Mutating a nanobody against a Parvularcula Hpt domain-containing protein

The target was an Hpt domain-containing protein from Parvularcula, possibly a single domain of it: MTDQAIDFDHLDRYVAGDAALRDEVLTIFEGQVARCLRLLNPEGPNEEWRSIAHALKGASRGIGAWTVGAYCERAEKMTGTDEDVFEVRVALKEQIQSSVDEALTAIRELRRTA

The starting binder was a nanobody, numbered here sequentially along its chain: EVQLVESGGGLVQAGDSLRLSCTASGRIYSYAAVAWFRQAPGKEREFVSVIKVLLDRTDYADSVRGRFSISADSAKNTVYLQMNSLKPEDTAVYYCAVARVANSRLFRRPEHYDHWGQGTQVTVSS

Folding the sequences together gives this model.
Amino acid sequence: MTDQAIDFDHLDRYVAGDAALRDEVLTIFEGQVARCLRLLNPEGPNEEWRSIAHALKGASRGIGAWTVGAYCERAEKMTGTDEDVFEVRVALKEQIQSSVDEALTAIRELRRTA
Amino acid sequence: EVQLVESGGGLVQAGDSLRLSCTASGRIYSYAAVAWFRQAPGKEREFVSVIKVLLDRTDYADSVRGRFSISADSAKNTVYLQMNSLKPEDTAVYYCAVARVANSRLFRRPEHYDHWGQGTQVTVSS
């Protein structure tokens, strides 16, 4: 059930079935994730890391990209001075990138058939 | 390239417990998923359980839910499968596998997994 790259039932409810609004929301998502991923720095300060992960989480949940949102939620909490924080942040960013790529593929497929 | 070594298999009686271990040569949180599959003679490899280590989320095949428990110890790069209330139909070679990248629709499918261990035999006599 939650294994979809994008929960299209959620997205369709969010935009009330309006295909033009859906396309606009997806375009905003694409720009937002690209910007946030460029700024998401495993070596960065806790507050910066947390803020960007939080923005990615919100953007992803807004369109029903639940897996992206889940990784971002975990990343948002990966702060502190523990010796493995950097390595875990690197792993989380990799999985965020991978799950975003799945979501972007789903968007391309949706637009190809629309 | 990661290497996976399973251990803990054996011959037990119905109702017994066993704990399987899967030790990786690299860090297990670098993978989207670590899973157990099993294969009985003459049957296809079937999904048993999965853990998404970074998300601390688990899932189970219906046939084992409530009896089997998957867990991870990232410090030891090891994933465990605790198997309780074993039945003869649990008899199989159990395989550990890892999937490097996120593909949430395919975690139950063997084709999604990039690297596999050699397997450990579990035999449950009645």
């Amino acid at each position: 059930m939650t294994d979809q790259a994008i929960d299209f039932d959620h997205l369709d409810r969010y935009v009330a079935g309006d295909a033009a609004l859906r396309d606009e929301v997806l375009t905003i998502f694409e720009g937002q994730v690209a910007r946030c991923l460029r700024l998401l720095n495993p070596e960065g300060p806790n507050e910066e890391w947390r803020s960007i992960a939080h923005a990615l989480k919100g953007a992803s949940r807004g369109i029903g990209a639940w897996t992206v949102g889940a990784y971002c939620e975990r990343a948002e909490k990966m702060t502190g001075t523990d010796e493995d924080v950097f390595e875990v942040r690197v792993a989380l960013k990799e999985q965020i990138q991978s799950s975003v790529d799945e979501a972007l593929t789903a968007i391309r497929e949706l637009r190809r058939t629309a | 390239e990661v290497q996976l070594v399973e251990s803990g298999g054996g011959l037990v009686q119905a109702g017994d417990s066993l704990r399987l271990s899967c030790t990786a040569s690299g860090r297990i949180y670098s993978y989207a998923a670590v899973a157990w599959f099993r294969q009985a003679p003459g049957k296809e490899r079937e999904f048993v359980s999965v853990i998404k280590v970074l998300l601390d989320r688990t899932d189970y095949a219906d046939s084992v839910r409530g009896r089997f428990s998957i867990s991870a110890d990232s410090a030891k790069n090891t994933v465990y499968l605790q198997m309780n209330s074993l039945k003869p139909e649990d008899t199989a070679v159990y395989y550990c596998a890892v999937a490097r990248v996120a593909n949430s629709r395919l975690f139950r499918r063997p084709e999604h997994y990039d690297h596999w261990g050699q397997g450990t035999q579990v035999t449950v006599s009645s």

All structures and binding effects below came from computation, not measurement.

The first design carried F107L, in the binder's CDR3, where F107 had no consistent contact with the target. With F107L in place, the target was predicted to be engaged about as well as by the starting design. The leucine found no lasting partner either, so trading an aromatic ring for a smaller aliphatic group probably left the interface undisturbed. The mutation was not kept.

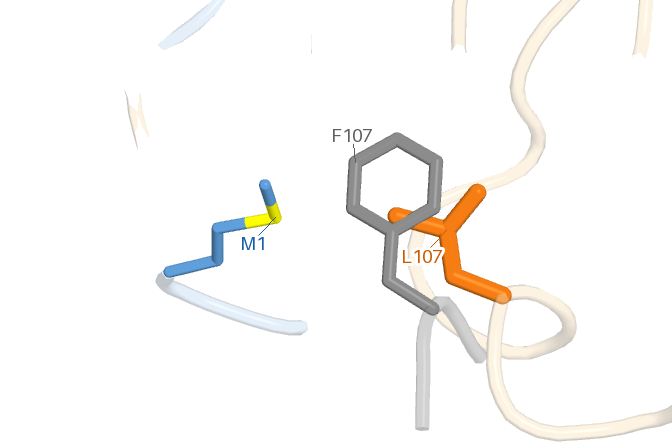
F107L is shown near target M1, with the old side chain in gray, the new one in orange and the target's residues in blue. Here and below, any dashes link polar atoms that lie close in one sampled model; the description keeps to bonds found in a majority of the models.

V101A shortened another CDR3 residue, a valine that only grazed target Q95 and S98. Put simply, the modelled binder stuck to the target much as before. Alanine still brushed S98, and the valine's extra methyl groups had apparently been contributing little. The starting sequence remained the best design so far.

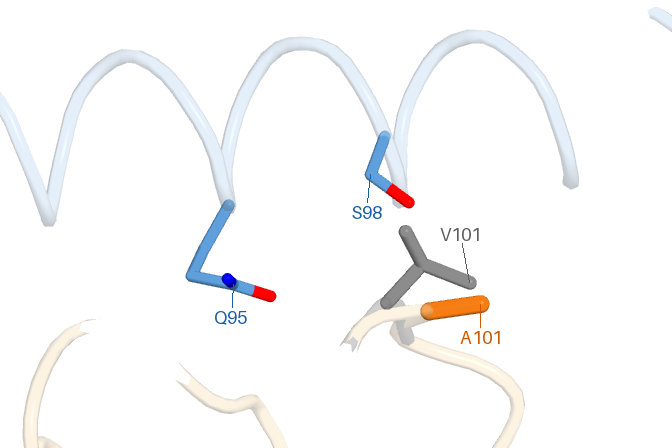
V101A is shown with target Q95 and S98.

L55R changed a CDR2 leucine that rested against target A70 and Y71. Swapping in arginine left a far weaker predicted binder. The variant could not be placed on the target with confidence, so there were no new contacts to interpret. A methyl group and an aromatic ring make a good seat for leucine, and a long, charged side chain may have fitted it poorly, especially with target R74 nearby. L55 stayed.

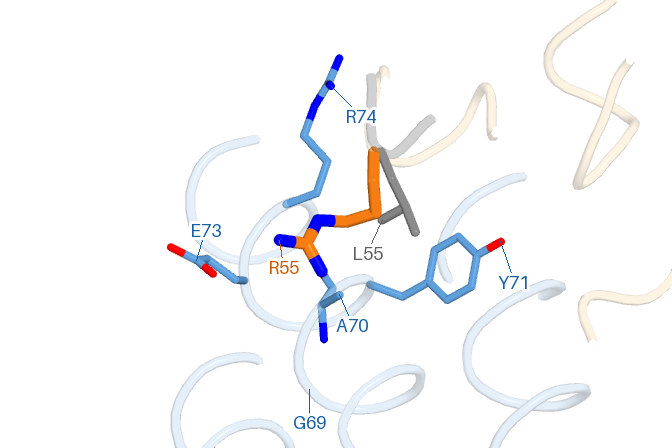
L55R is laid onto the earlier design's pose, beside target A70, Y71, E73 and R74.

K52Y, also in CDR2, replaced a lysine that made only glancing contact with target D3. The computed call was no real difference. The tyrosine lay against target M1, while binder S104 lost its hydrogen bond to the backbone of target D3. The gain and loss may have offset each other, and the mutation was set aside.

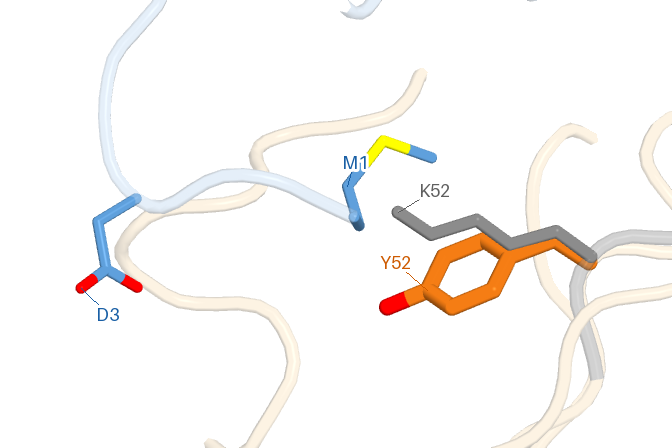
K52Y is shown with target M1 and D3.

L54I altered a CDR2 leucine that nestled against target Y71, A91 and L92 and hydrogen-bonded through its backbone to target R74. The L54I variant was predicted to perform worse than the best design so far. Isoleucine kept the backbone bond and lay against Y71, R74 and L92, but it no longer packed against A91, and binder Y29 lost its packing against target E87. The two amino acids are isomers, with isoleucine branching closer to the backbone, so this site seemed to care about shape as well as hydrophobicity. Leucine was retained.

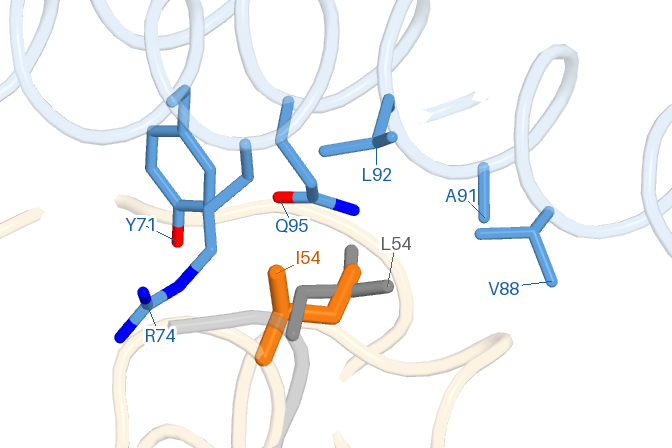
L54I is shown with target Y71, R74, A91 and L92.

N103R changed a CDR3 asparagine that leaned on target E102. The mutation was predicted to be favorable for binding. It is tempting to assume a salt bridge, but the arginine made only faint contact with E102. The new interactions arose around it: binder V101 settled against target E94, and binder R105 hydrogen-bonded to the backbone of target T2. Binder S104 traded its bond to the backbone of target D3 for one to the side chain, while binder Y29 lost its packing against target E87. A positive charge may have suited this acidic region, or the loop may have settled better. N103R was carried forward.

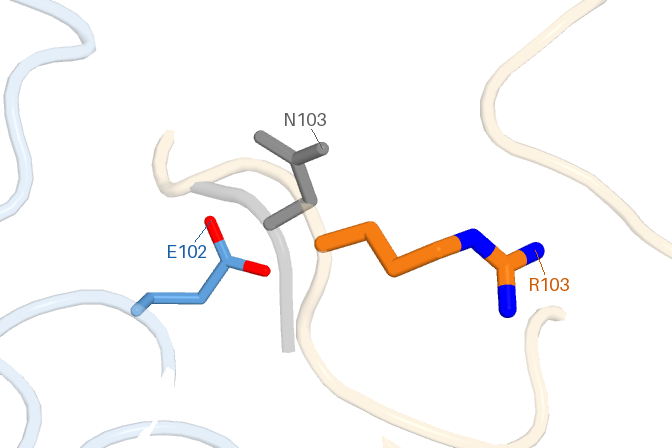
N103R is shown with target E102.

V101R was made on that new background, where the binder's valine sat against target E94. With V101R in place, the target was predicted to be engaged better than by the best design so far. The arginine lay along target S98. Binder S30 gained a backbone hydrogen bond to target Q95, binder A102 met target Y71, and binder R103 closed up against target E102. In exchange, binder R100 lost a salt bridge to target E94, and the hydrogen bonds from binder A102 to target S98 and from binder R105 to target Q4 disappeared. The longer, positive side chain may have helped reseat the loop along this acidic helix. V101R was kept alongside N103R.

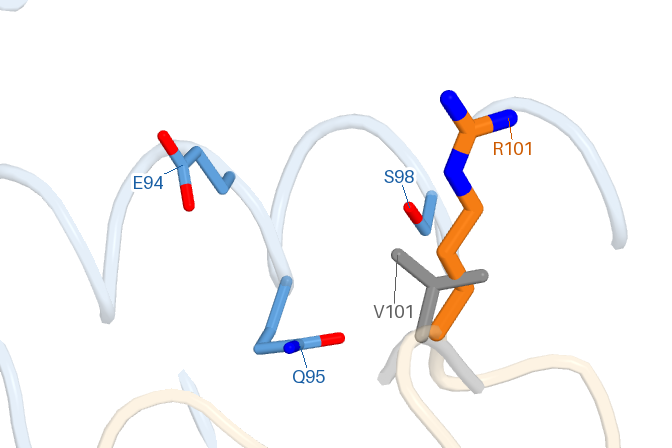
V101R is shown with target E94, Q95 and S98.

R105Y replaced a CDR3 arginine that held the target's N-terminal segment, hydrogen-bonding to the backbone of T2 and contacting D3 through packing and a backbone hydrogen bond. Put simply, R105Y made the modelled binder stick more tightly. Yet the tyrosine only brushed D3, and binder S104 and L106 also lost contacts with that target residue. Instead, binder S104 bonded to target E102 through both side chain and backbone, and binder A102 pressed against target Q95. One reading is that releasing the N-terminal segment let CDR3 sit better on the helices. R105Y joined the best design so far.

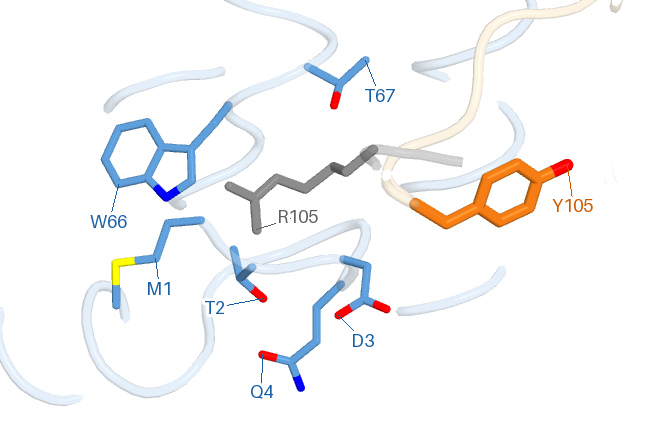
R105Y is shown with target T2, D3, Q4, W66 and T67.

L55S returned to the CDR2 leucine resting on target A70 and Y71. Swapping in serine left a much weaker predicted binder, with no reliable bound arrangement. Serine is small and neutral, so the bulk and charge of arginine could not explain both results at this position. What both mutations removed was leucine's hydrophobic cover over A70 and Y71, which made that the likelier common cause. L55 was again retained.

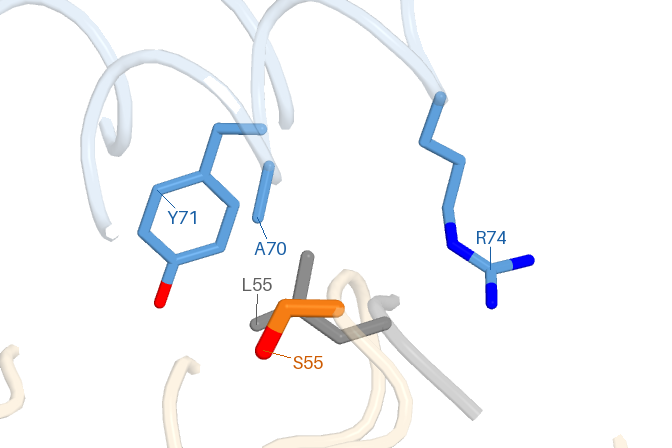
L55S is shown with target A70, Y71 and R74.

R101T changed the binder arginine introduced earlier, which in the best design so far formed a salt bridge with target D101. The computed call was far worse. Threonine made only light contact with target Q95 and S98, and the salt bridge was gone. Binder A102 also lost its packing against target Q95, and binder S104 its side-chain bond to target E102. Like valine and alanine, threonine is short and uncharged, so the series suggested that reach and positive charge were what helped here. R101 stayed.

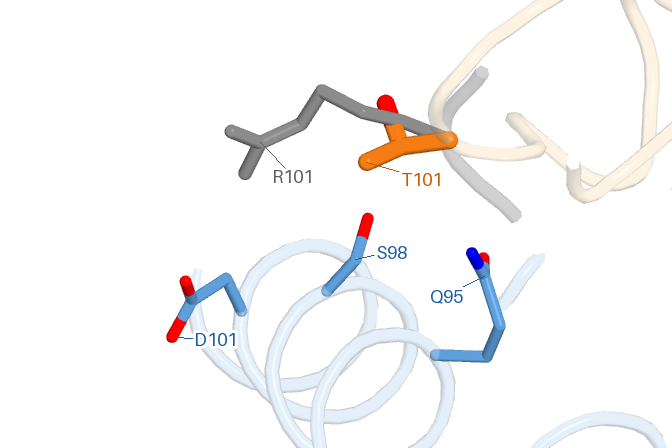
R101T is shown with target Q95, S98 and D101.

A102Q enlarged a CDR3 alanine that fitted against target Y71 and Q95 and made a backbone hydrogen bond to Q95. The variant was predicted to perform on par with the best design so far. Glutamine kept the backbone bond, lay against target T67, Y71 and S99, and hydrogen-bonded to Y71. Binder L55, R101 and L106 gained contacts with target R74, S98 and M1, respectively. These additions brought no clear benefit, perhaps because burying a flexible polar side chain costs about as much as it returns. The mutation was not adopted.

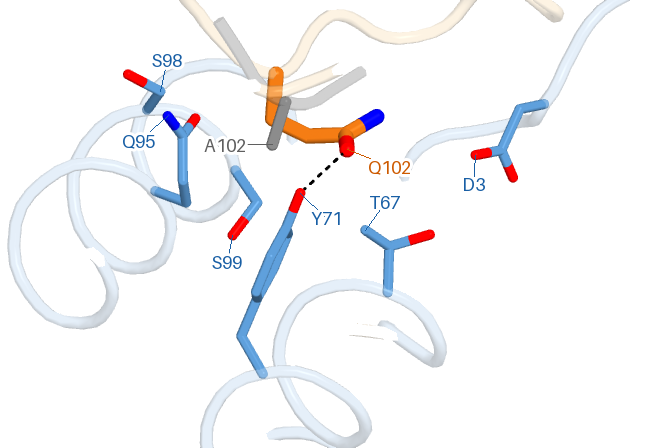
A102Q is shown with target T67, Y71, Q95 and S99.

S104L replaced a CDR3 serine that hydrogen-bonded to target T67 and E102, with its backbone also bonding to E102. The mutation was predicted to be unfavorable for binding. Leucine made none of those bonds and lay against target Q4 and A5 instead. Binder R103 gained a salt bridge with target E102, and binder A102 a backbone bond to target S98, but these evidently did not compensate. A small hydroxyl group probably suited this polar spot better than a hydrocarbon did, and S104 remained.

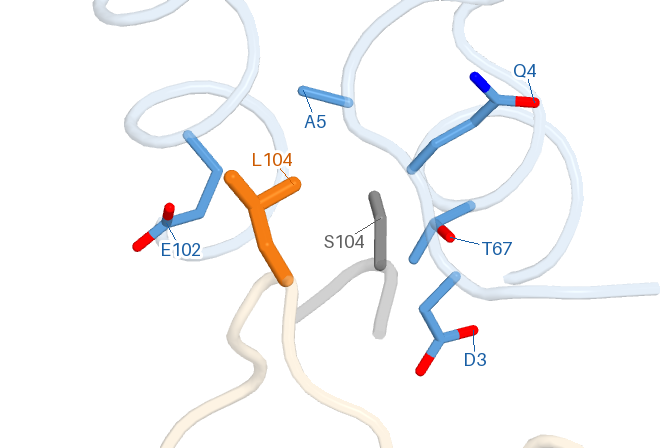
S104L is shown with target Q4, A5, T67 and E102.

L54F put an aromatic ring in place of the CDR2 leucine seated on target Y71, A91 and L92, with its backbone bond to R74. With L54F in place, the target was predicted to be engaged far less well than by the best design so far. Phenylalanine spread across target Y71, R74, V88, A91, L92 and Q95, but the backbone bond was lost, and binder A102 no longer packed against Y71 or Q95. The ring may have been too large, crowding the neighboring CDR3 out of position. Together with the isoleucine result, this suggested a site closely matched to leucine, which was kept.

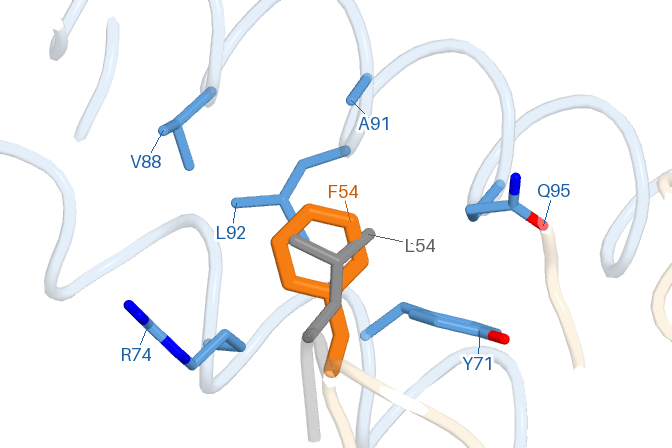
L54F is shown with target Y71, R74, V88, A91, L92 and Q95.

Y31L changed a CDR1 tyrosine that only skimmed target Q95. Put simply, the modelled binder held on about as well as before. Leucine made the same marginal contact, so neither the ring nor its hydroxyl group seemed important to the interface. The best design so far was unchanged.

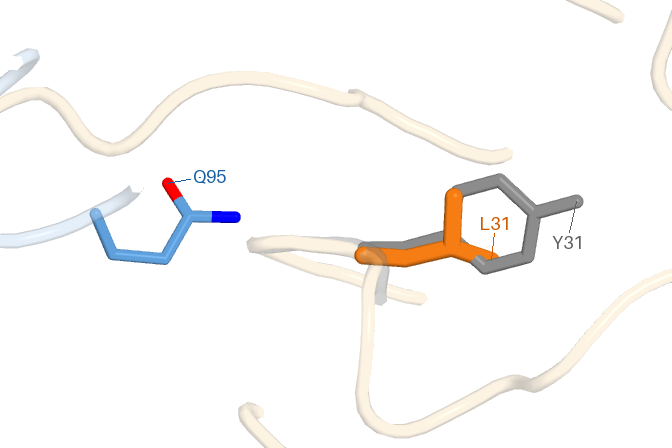
Y31L is shown with target Q95.

A102L revisited the CDR3 alanine tucked against target Y71 and Q95, with its backbone bonded to Q95. Swapping in leucine left a far weaker predicted binder. The leucine lay against target T67 and S99 instead, and its backbone bond moved to S98. Binder S30 lost its bond to target Q95, while binder R103 lost its packing and S104 its side-chain bond to target E102. Size alone was an unlikely cause, since glutamine had been tolerated. A branched side chain that could not hydrogen-bond to Y71 may have forced the loop to shift. A102 stayed.

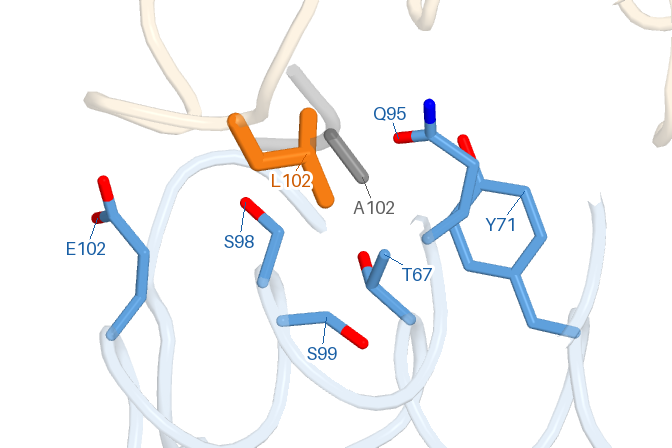
A102L is shown with target T67, Y71, Q95, S98, S99 and E102.

D56G removed the side chain of a CDR2 aspartate that had no persistent contact with the target. The computed call was essentially no difference. Glycine made no lasting contact either, and neither the lost charge nor the added flexibility appeared to matter, even right beside binder L55. The mutation was not carried forward.

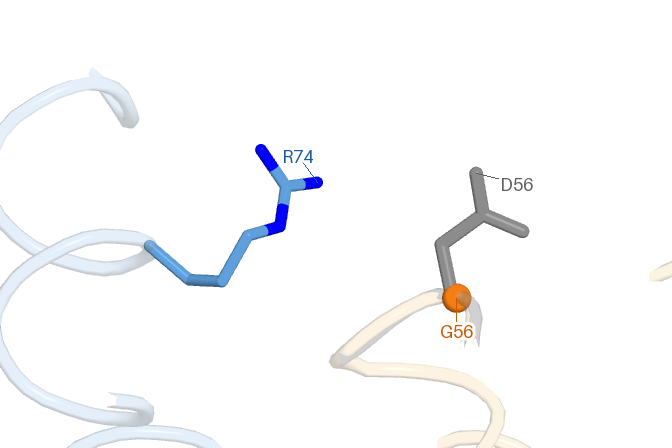
D56G is shown near target R74.

The best design overall combined V101R, N103R and R105Y. It was predicted to bind far better than the starting nanobody, and its interface was modelled with confidence. Its sequence was: EVQLVESGGGLVQAGDSLRLSCTASGRIYSYAAVAWFRQAPGKEREFVSVIKVLLDRTDYADSVRGRFSISADSAKNTVYLQMNSLKPEDTAVYYCAVARRARSYLFRRPEHYDHWGQGTQVTVSS

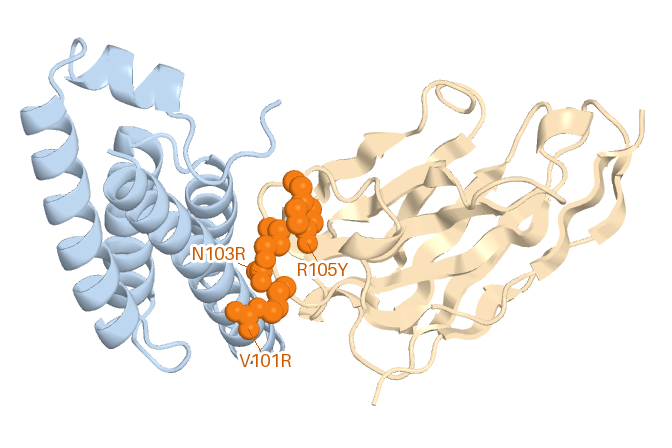
The whole final complex is shown with the target in pale blue, the binder in pale orange and the side chains that differ from the start as orange spheres.

For this target, the predictions favored a hydrophobic anchor in CDR2, with binder L54 against target Y71, A91 and L92 and binder L55 over target A70 and Y71. Leucine beat every alternative tried at both positions. In CDR1, binder R27 and Y29 held target E87, and the backbone of binder S30 bonded to target Q95, though these positions were never mutated.

In CDR3, the predictions favored arginine at binder position 101, reaching target D101, and at 103, beside target E102. They favored alanine or glutamine at 102, against target Y71 and Q95, and serine at 104, bonding to target T67 and E102. Tyrosine was preferred to arginine at 105, despite a looser hold on the target's N-terminus. The mutations tried at binder positions 31, 52, 56 and 107 mattered little. The changes to avoid, by these predictions, were reshaping or enlarging L54, making position 55 polar or charged, shortening R101, and putting leucine at 102 or 104.